Nanobody variants against glutaredoxin 4

The binder covered a surface of glutaredoxin 4 made up of two short strands, the turn between them, and parts of the neighbouring helices and loops. Charged and nonpolar side chains lay close together across this patch.

Target sequence: MSTTIEKIQRQIAENPILLYMKGSPKLPSCGFSAQAVQALAACGERFAYVDILQNPDIRAELPKYANWPTFPQLWVDGELVGGCDIVIEMYQRGELQQLIKETAAKYKSEEPDAE

Starting nanobody (VHH): QVQLVESGGGLVQAGGSLRLSCAASGFNVFVRRMGWYRQAPGKQRELVAAIRYVVNIDYADFVEGRFTISRGNAKNTVYLQMNSLSVEDTAVYYCATLPSRFRKGEKSYWGQGTQVTVSS

Predicted complex (target, then binder):
């Protein structure tokens, strides 16, 4: 197992809501990442991100690991939810908001010291 | 209250097809990890297929490409399309919620089951 794969596995295990994107939430570098992060942020819960432009090892390896060729990628509760189109569709249907709230509540109750 | 109600079972000839349905209430099926299990007489209950989100689909080895799990979000329903059935597929089929991978103590909910009988 490569060092990059171990890093990816750690990131998704340690971060219940994790977005791999081009750029950052404050300065997205592409329209797809901008739309996905805007929808995710509108759900009102804390999330982690990885800027794959600053992490070329992850950019190269995550698509094969995930069997998902594009960015952004939203990972929730250790599993890939999807990319921009799926995230936007889920947001429009109210499904993303429910998933994110339930996930945040789940890990908040299991971690007394969590913020 | 969480409820799962299976339907679509019955008697079918070997080589035939059936589609099972699992109607859920009290939660949204796309949020939870959902699965189909089966139990033949005198055997332990075994996983057939599981689904979460869009791309997280798992099948037992014995499925060998014959079954497809899917989800209809508008009807809040999980499906199991079963093709190329054989007598070894005869069992009661159960729909269930499964724990997440990182929280093993999460409660699972089960349906009452639907009988599938495959004649030779």
């Amino acid at each position: 197992m490569s060092t990059t794969i171990e890093k990816i596995q750690r990131q998704i295990a340690e971060n219940p809501i994790l977005l791999y994107m081009k750029g950052s939430p404050k300065l997205p570098s592409c329209g797809f990442s901008a739309q996905a992060v805007q929808a995710l942020a509108a759900c009102g819960e804390r999330f982690a991100y990885v800027d794959i432009l600053q992490n070329p090892d992850i950019r190269a390896e995550l698509p094969k690991y995930a069997n998902w060729p594009t960015f952004p990628q939203l990972w929730v509760d250790g599993e890939l939810v999807g990319g921009c189109d799926i995230v936007i569709e889920m947001y429009q249907r109210g499904e993303l908001q429910q998933l994110i709230k339930e996930t945040a509540a789940k890990y908040k109750s299991e971690e007394p010291d969590a913020e | 209250q969480v409820q799962l109600v299976e339907s679509g079972g019955g008697l079918v000839q070997a080589g035939g097809s059936l589609r099972l349905s699992c109607a859920a209430s009290g939660f949204n099926v796309f949020v939870r990890r959902m699965g189909w299990y089966r139990q033949a007489p005198g055997k332990q209950r075994e996983l057939v297929a599981a689904i979460r989100y869009v791309v997280n689909i798992d099948y037992a080895d014995f499925v060998e490409g014959r079954f497809t799990i899917s989800r209809g979000n508008a009807k809040n329903t999980v499906y199991l399309q079963m093709n190329s059935l054989s007598v070894e597929d005869t069992a009661v089929y159960y729909c269930a919620t499964l724990p997440s991978r990182f929280r093993k103590g999460e409660k699972s909910y089960w349906g009452q089951g639907t009988q599938v009988t495959v004649s030779s």

All structures and binding effects here were computed, and however reasonable they look, none was measured. Residues were numbered sequentially along each chain, without an antibody numbering scheme. Each variant was made from the incumbent, the best design up to that point, and ranked against it.

Variant 1 changed Y to V at position 53 in CDR2 and R to Y at position 101 in CDR3. Y53 had hydrogen-bonded to the backbone of target V76 and lain against target E79, V81 and L99, while R101 had no consistent contact. The variant ranked worse. No reliable binding pose emerged. Valine lacks tyrosine's reach and hydroxyl, a plausible cause, although the two edits were not separated.

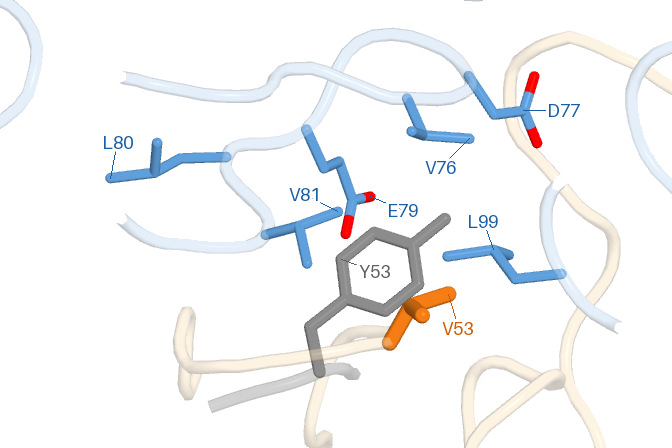
Y to V at position 53, with the old side chain gray, the new one orange, and target residues including V76, E79, V81 and L99 blue. Each close-up shows one of several predicted models, with close polar atoms joined by dashes; only those that persist from model to model count as bonds in the text.

Variant 2 changed N to S at position 56, a CDR2 residue that had rested against target E79. It ranked worse and could not be placed on the target with confidence. Serine is also polar and neutral, so the length or amide group of asparagine may have mattered.

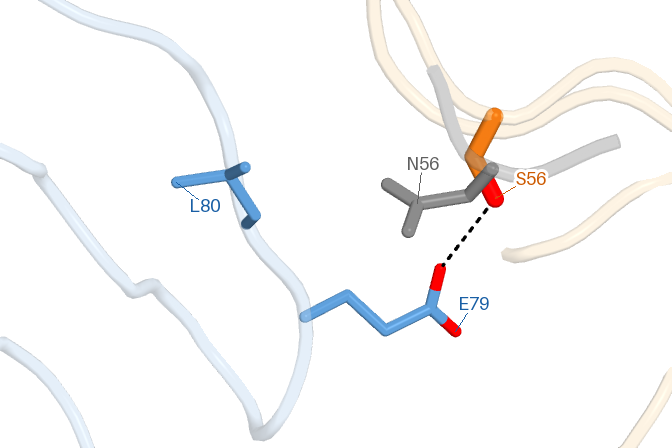
N to S at position 56, beside target E79 and L80.

Variant 3 made two CDR3 edits, S to T at position 100 and R to H at position 101. S100 had only grazed target D77 and K106, and R101 had no regular partner. The pair ranked worse, leaving the pose uncertain. Such sparse contacts did not explain the result.

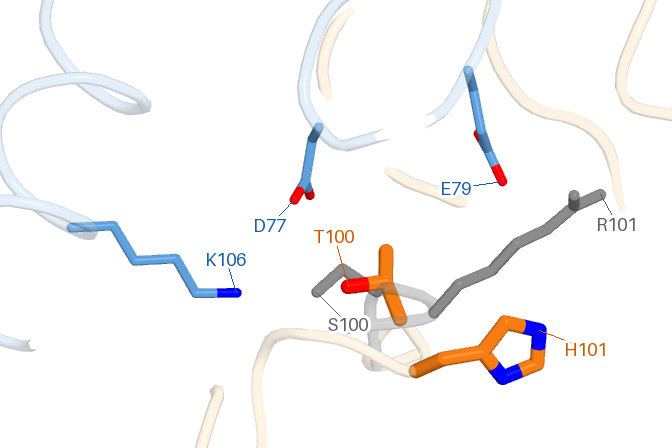
S to T at position 100 and R to H at position 101, near target D77, E79 and K106.

Variant 4 combined R to N at position 52 in CDR2 with R to Y at position 103 in CDR3. R52 had formed a salt bridge with target D77, and R103 had leaned on target K106. This ranked worse than the incumbent, with no dependable model of the complex. Neutral asparagine cannot keep a salt bridge, though the tyrosine may also have contributed.

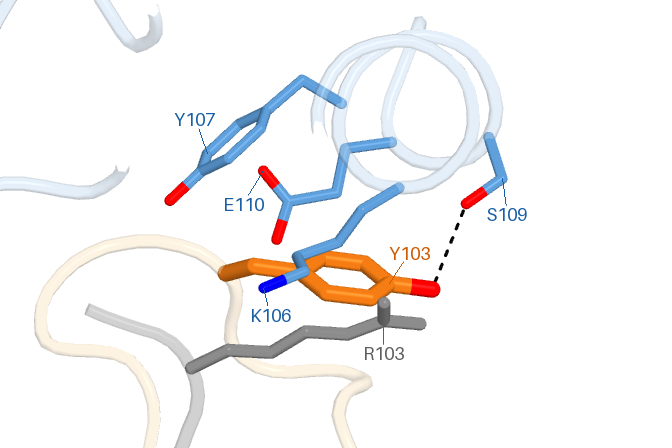
R to Y at position 103, with target K106, Y107, S109 and E110.

Variant 5 changed Y to E at position 53 and R to P at position 103, replacing the ring that met target V76, E79, V81 and L99 and the arginine beside target K106. It ranked worse. Its contacts could not be established. Glutamate would put a negative charge near target E79 and nonpolar side chains, and proline would restrict the loop backbone, so either edit could have been responsible.

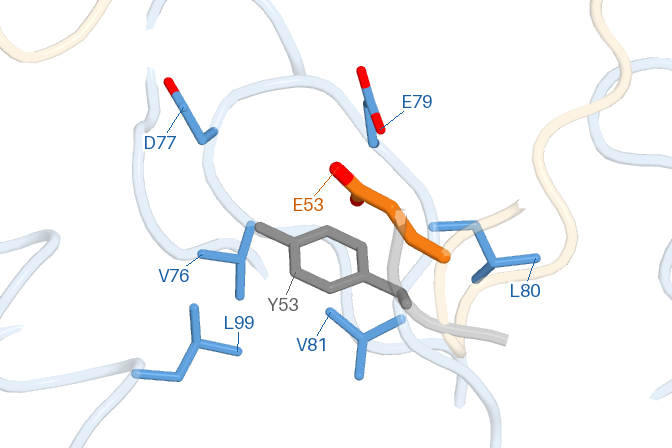
Y to E at position 53, overlaid on the incumbent's pose near target V76, E79, V81 and L99.

Variant 6 changed F to H at position 30 in CDR1, where the phenyl ring had touched target M90 and E95. The edit ranked worse, and no convincing pose was found. A smaller, more polar ring was probably a poorer partner for methionine.

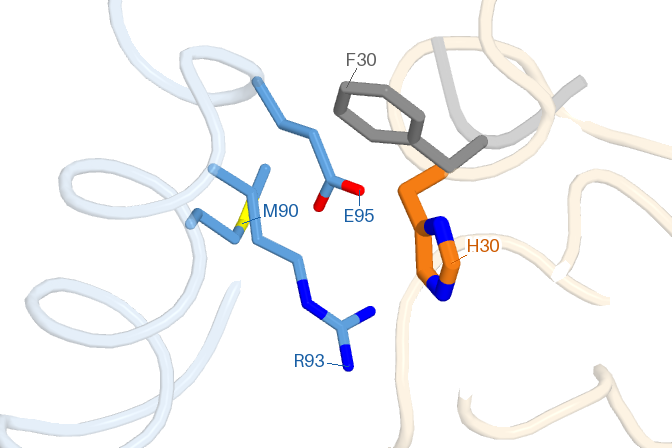
F to H at position 30, with target M90, R93 and E95.

Variant 7 changed N to R at position 56, next to target E79. Arginine ranked worse than asparagine. The binder's placement was unresolved, even though the new charge was opposite to the glutamate's. Together with the serine result, this suggested that size and hydrogen-bond geometry counted for more here than charge attraction.

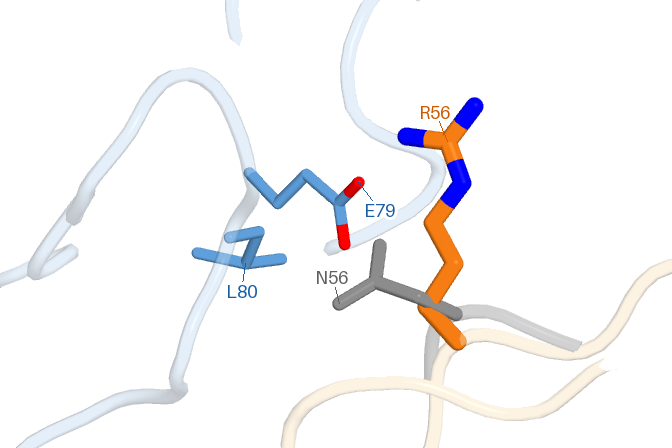
N to R at position 56, overlaid on the incumbent's pose by target E79 and L80.

Variant 8 changed R to K at position 33, a CDR1 residue in marginal contact with target E79. It ranked worse and gave no trustworthy pose. Since the charge was conserved, arginine's longer reach or its broad hydrogen-bonding tip may have been needed.

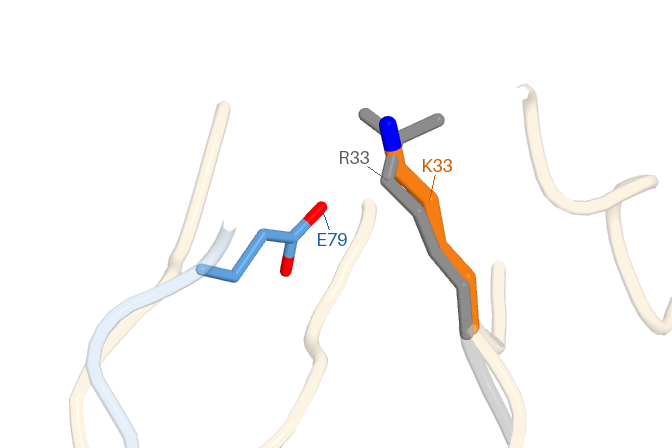
R to K at position 33, overlaid on the incumbent's pose by target E79.

Variant 9 changed S to N at position 100, which had brushed target D77 and K106. This too ranked worse, so the starting design remained the incumbent. No new contacts could be assigned. Asparagine, like the threonine tried earlier, is larger than serine, and the loop may have had little room for it.

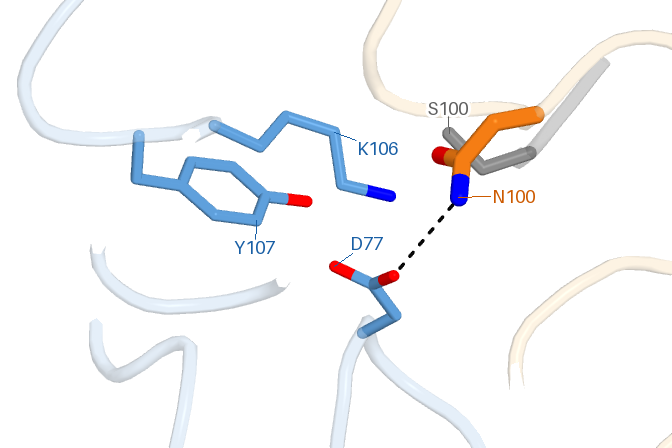
S to N at position 100, with target D77, K106 and Y107.

Variant 10 changed V to I at position 31 in CDR1 and R to K at position 103. V31 had contacted target L99, and R103 target K106. The variant ranked far better, and both edits were carried forward. I31 reached target Q98 and E102 as well as L99, while K103 stayed against target K106 and hydrogen-bonded to its backbone. Elsewhere, binder R52 gained a salt bridge to target E79, binder N56 gained a hydrogen bond to the backbone of target L80, and binder F102 lost contact with target D77. Fuller packing on the helix and the added polar bonds probably helped, but neither edit could be credited alone.

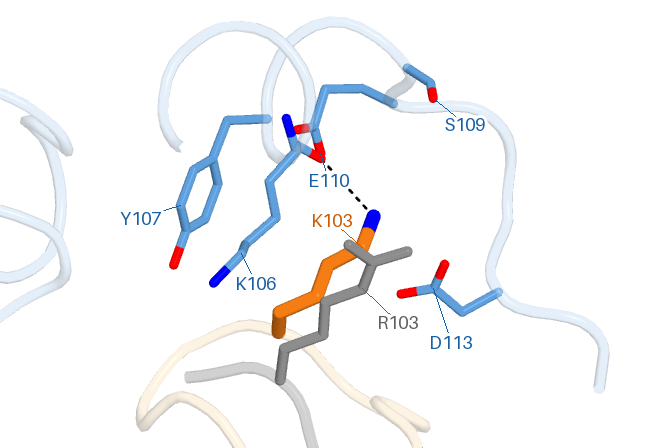
R to K at position 103, with target K106, Y107, S109, E110 and D113.

Variant 11 changed F to G at position 102 in CDR3, removing a ring that had covered target I12, A13 and G78. It ranked worse than the new incumbent. Glycine only skimmed target K106 and E110. Binder K103 lost its backbone hydrogen bond to target K106, although a like-charge approach between binder R52 and that lysine also disappeared. Lost nonpolar contact and a looser loop were the likely costs.

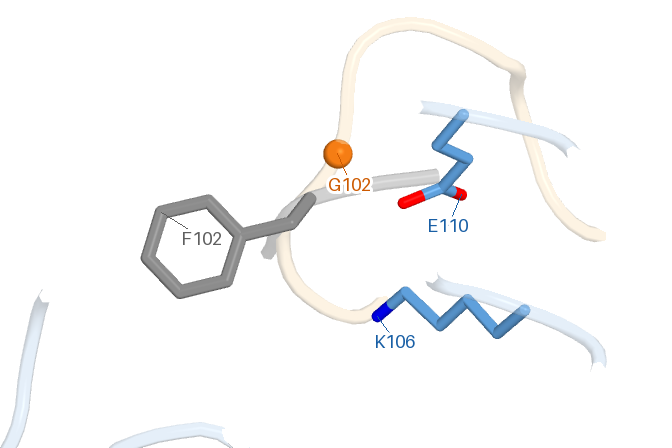
F to G at position 102, with the incumbent overlaid on the new pose near target K106 and E110.

Variant 12 changed N to D at position 56, which now hydrogen-bonded to the backbone of target L80. The result ranked far worse, with no credible pose. Aspartate has nearly the same shape, but its side chain cannot donate a hydrogen bond and may have been repelled by target E79.

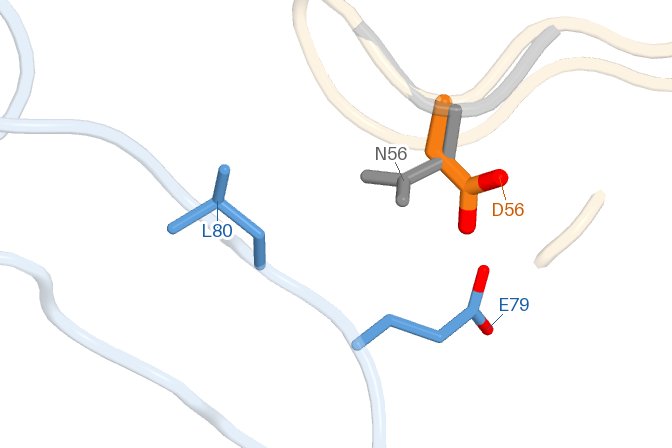
N to D at position 56, overlaid on the incumbent's pose by target E79 and L80.

Variant 13 made two CDR2 edits, V to F at position 54 and N to E at position 56. V54 had sat against target I86, and N56 had bonded to the target L80 backbone. Together they ranked far worse. The complex was too uncertain to interpret. An acid near target E79 was again suspect, but crowding by the phenyl ring could not be excluded.

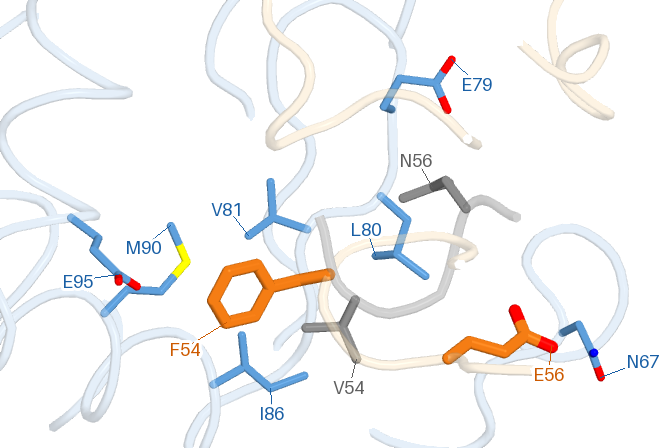
V to F at position 54 and N to E at position 56, among target residues including E79, L80 and I86.

Variant 14 changed I to K at position 31 and V to I at position 55 in CDR2. I31 had lain along target Q98, L99 and E102, and V55 against target W68. This combination ranked far worse and yielded no clear binding mode. Putting a charge against leucine seemed the harsher change, though it was not tested alone.

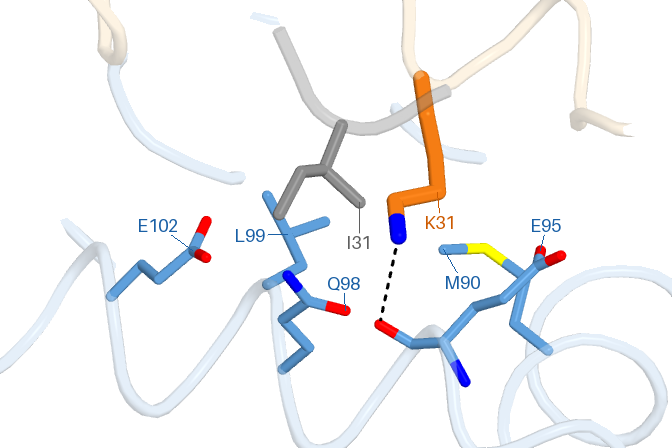
I to K at position 31, with target M90, E95, Q98, L99 and E102.

Variant 15 changed R to Y at position 33, where the incumbent's arginine formed a salt bridge with target E79. Tyrosine ranked far worse. The pose was undetermined, and a neutral ring could not have kept the ion pair. Given the earlier lysine result, both the charge and the shape of arginine appeared to matter.

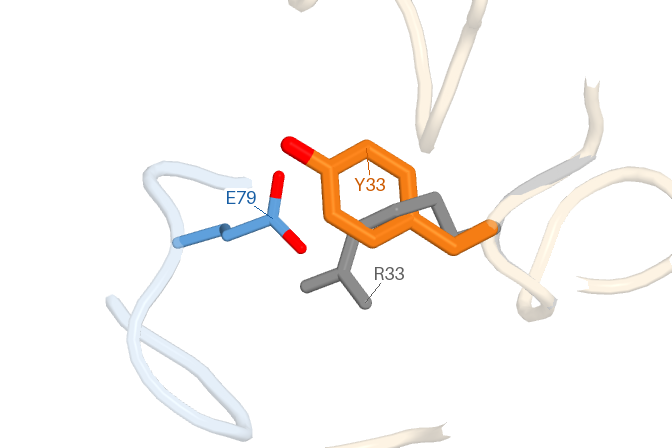
R to Y at position 33, overlaid on the incumbent's pose by target E79.

Variant 16 changed R to K at position 101, which had made only glancing contact with target G78. It ranked better and became the incumbent. Lysine lightly touched target D77 and G78, a difference too small to explain the gain.

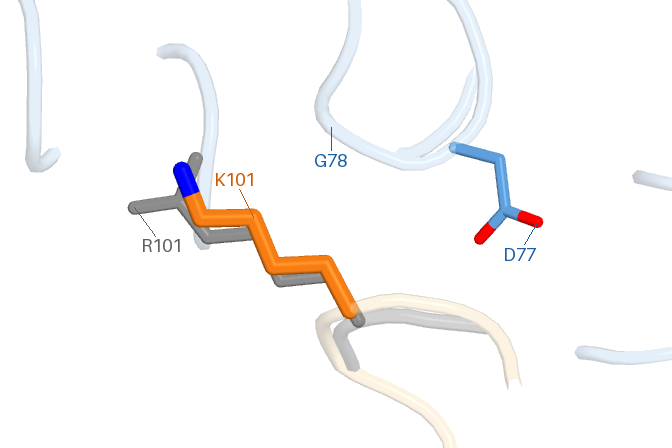
R to K at position 101, beside target D77 and G78.

Variant 17 changed F to L at position 102, where the ring still rested on target I12, A13 and G78. Leucine ranked far better and was kept. It contacted target A13, D77, G78 and Y107. Binder K101 gained a salt bridge with target E79, while binder S100 lost a hydrogen bond to target K106. Read alongside glycine, this suggested that the site needed nonpolar bulk, and that a compact branched chain let the loop settle better than a flat ring did.

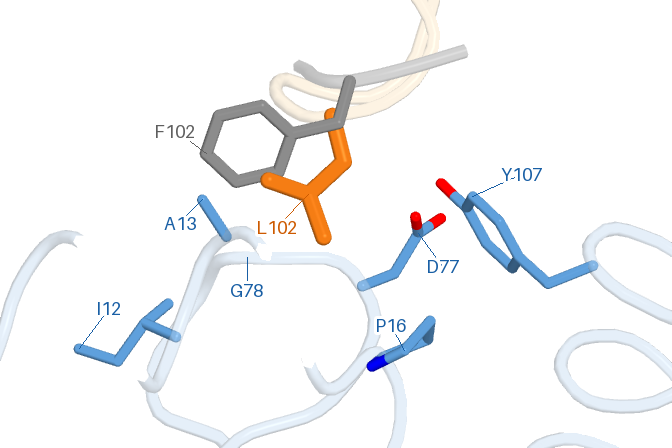
F to L at position 102, with target I12, A13, P16, D77, G78 and Y107.

Variant 17 was the best design overall and ranked far better than the start. It carried V to I at position 31, R to K at position 101, F to L at position 102 and R to K at position 103, and its interface was predicted with confidence.

Final sequence: QVQLVESGGGLVQAGGSLRLSCAASGFNVFIRRMGWYRQAPGKQRELVAAIRYVVNIDYADFVEGRFTISRGNAKNTVYLQMNSLSVEDTAVYYCATLPSKLKKGEKSYWGQGTQVTVSS

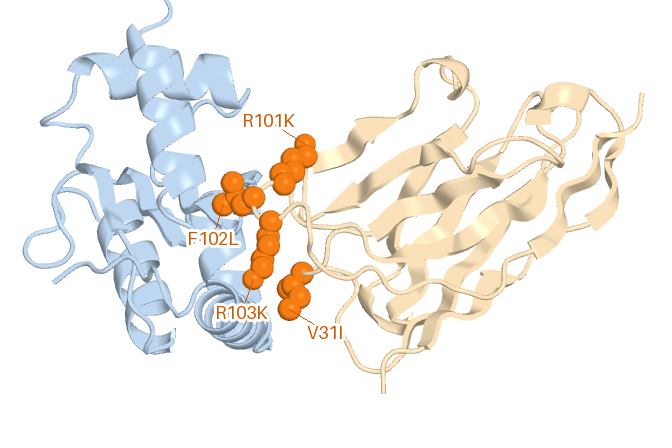
The final complex, with the target pale blue, the binder pale orange and the side chains that differ from the start as orange spheres.

On the nonpolar parts of this target, the predictions favored closely fitted hydrophobic side chains. Binder F30 and I31 lay on the helices at target M90 and L99, and binder L102 lay between target A13 and Y107. In CDR2, Y53 combined ring packing with a hydrogen bond to the target V76 backbone, and V54 and V55 met target I86 and W68. Positions 31 and 53 to 55 were edited only in pairs, so their individual preferences were less certain.

Around the acidic turn at target D77 and E79, the predictions favored positive charge from binder R33, R52 and K101, flanked by a small serine at 100 and a neutral amide at 56 that bonded to the target backbone. Binder K103 added another backbone bond at target K106, although the evidence for 52 and 103 also came from paired edits. For predicted binding, the changes to avoid were replacing binder N56, especially with an acid, exchanging R33 even for lysine, making the ring at 30 more polar, enlarging S100, and removing the side chain at 102.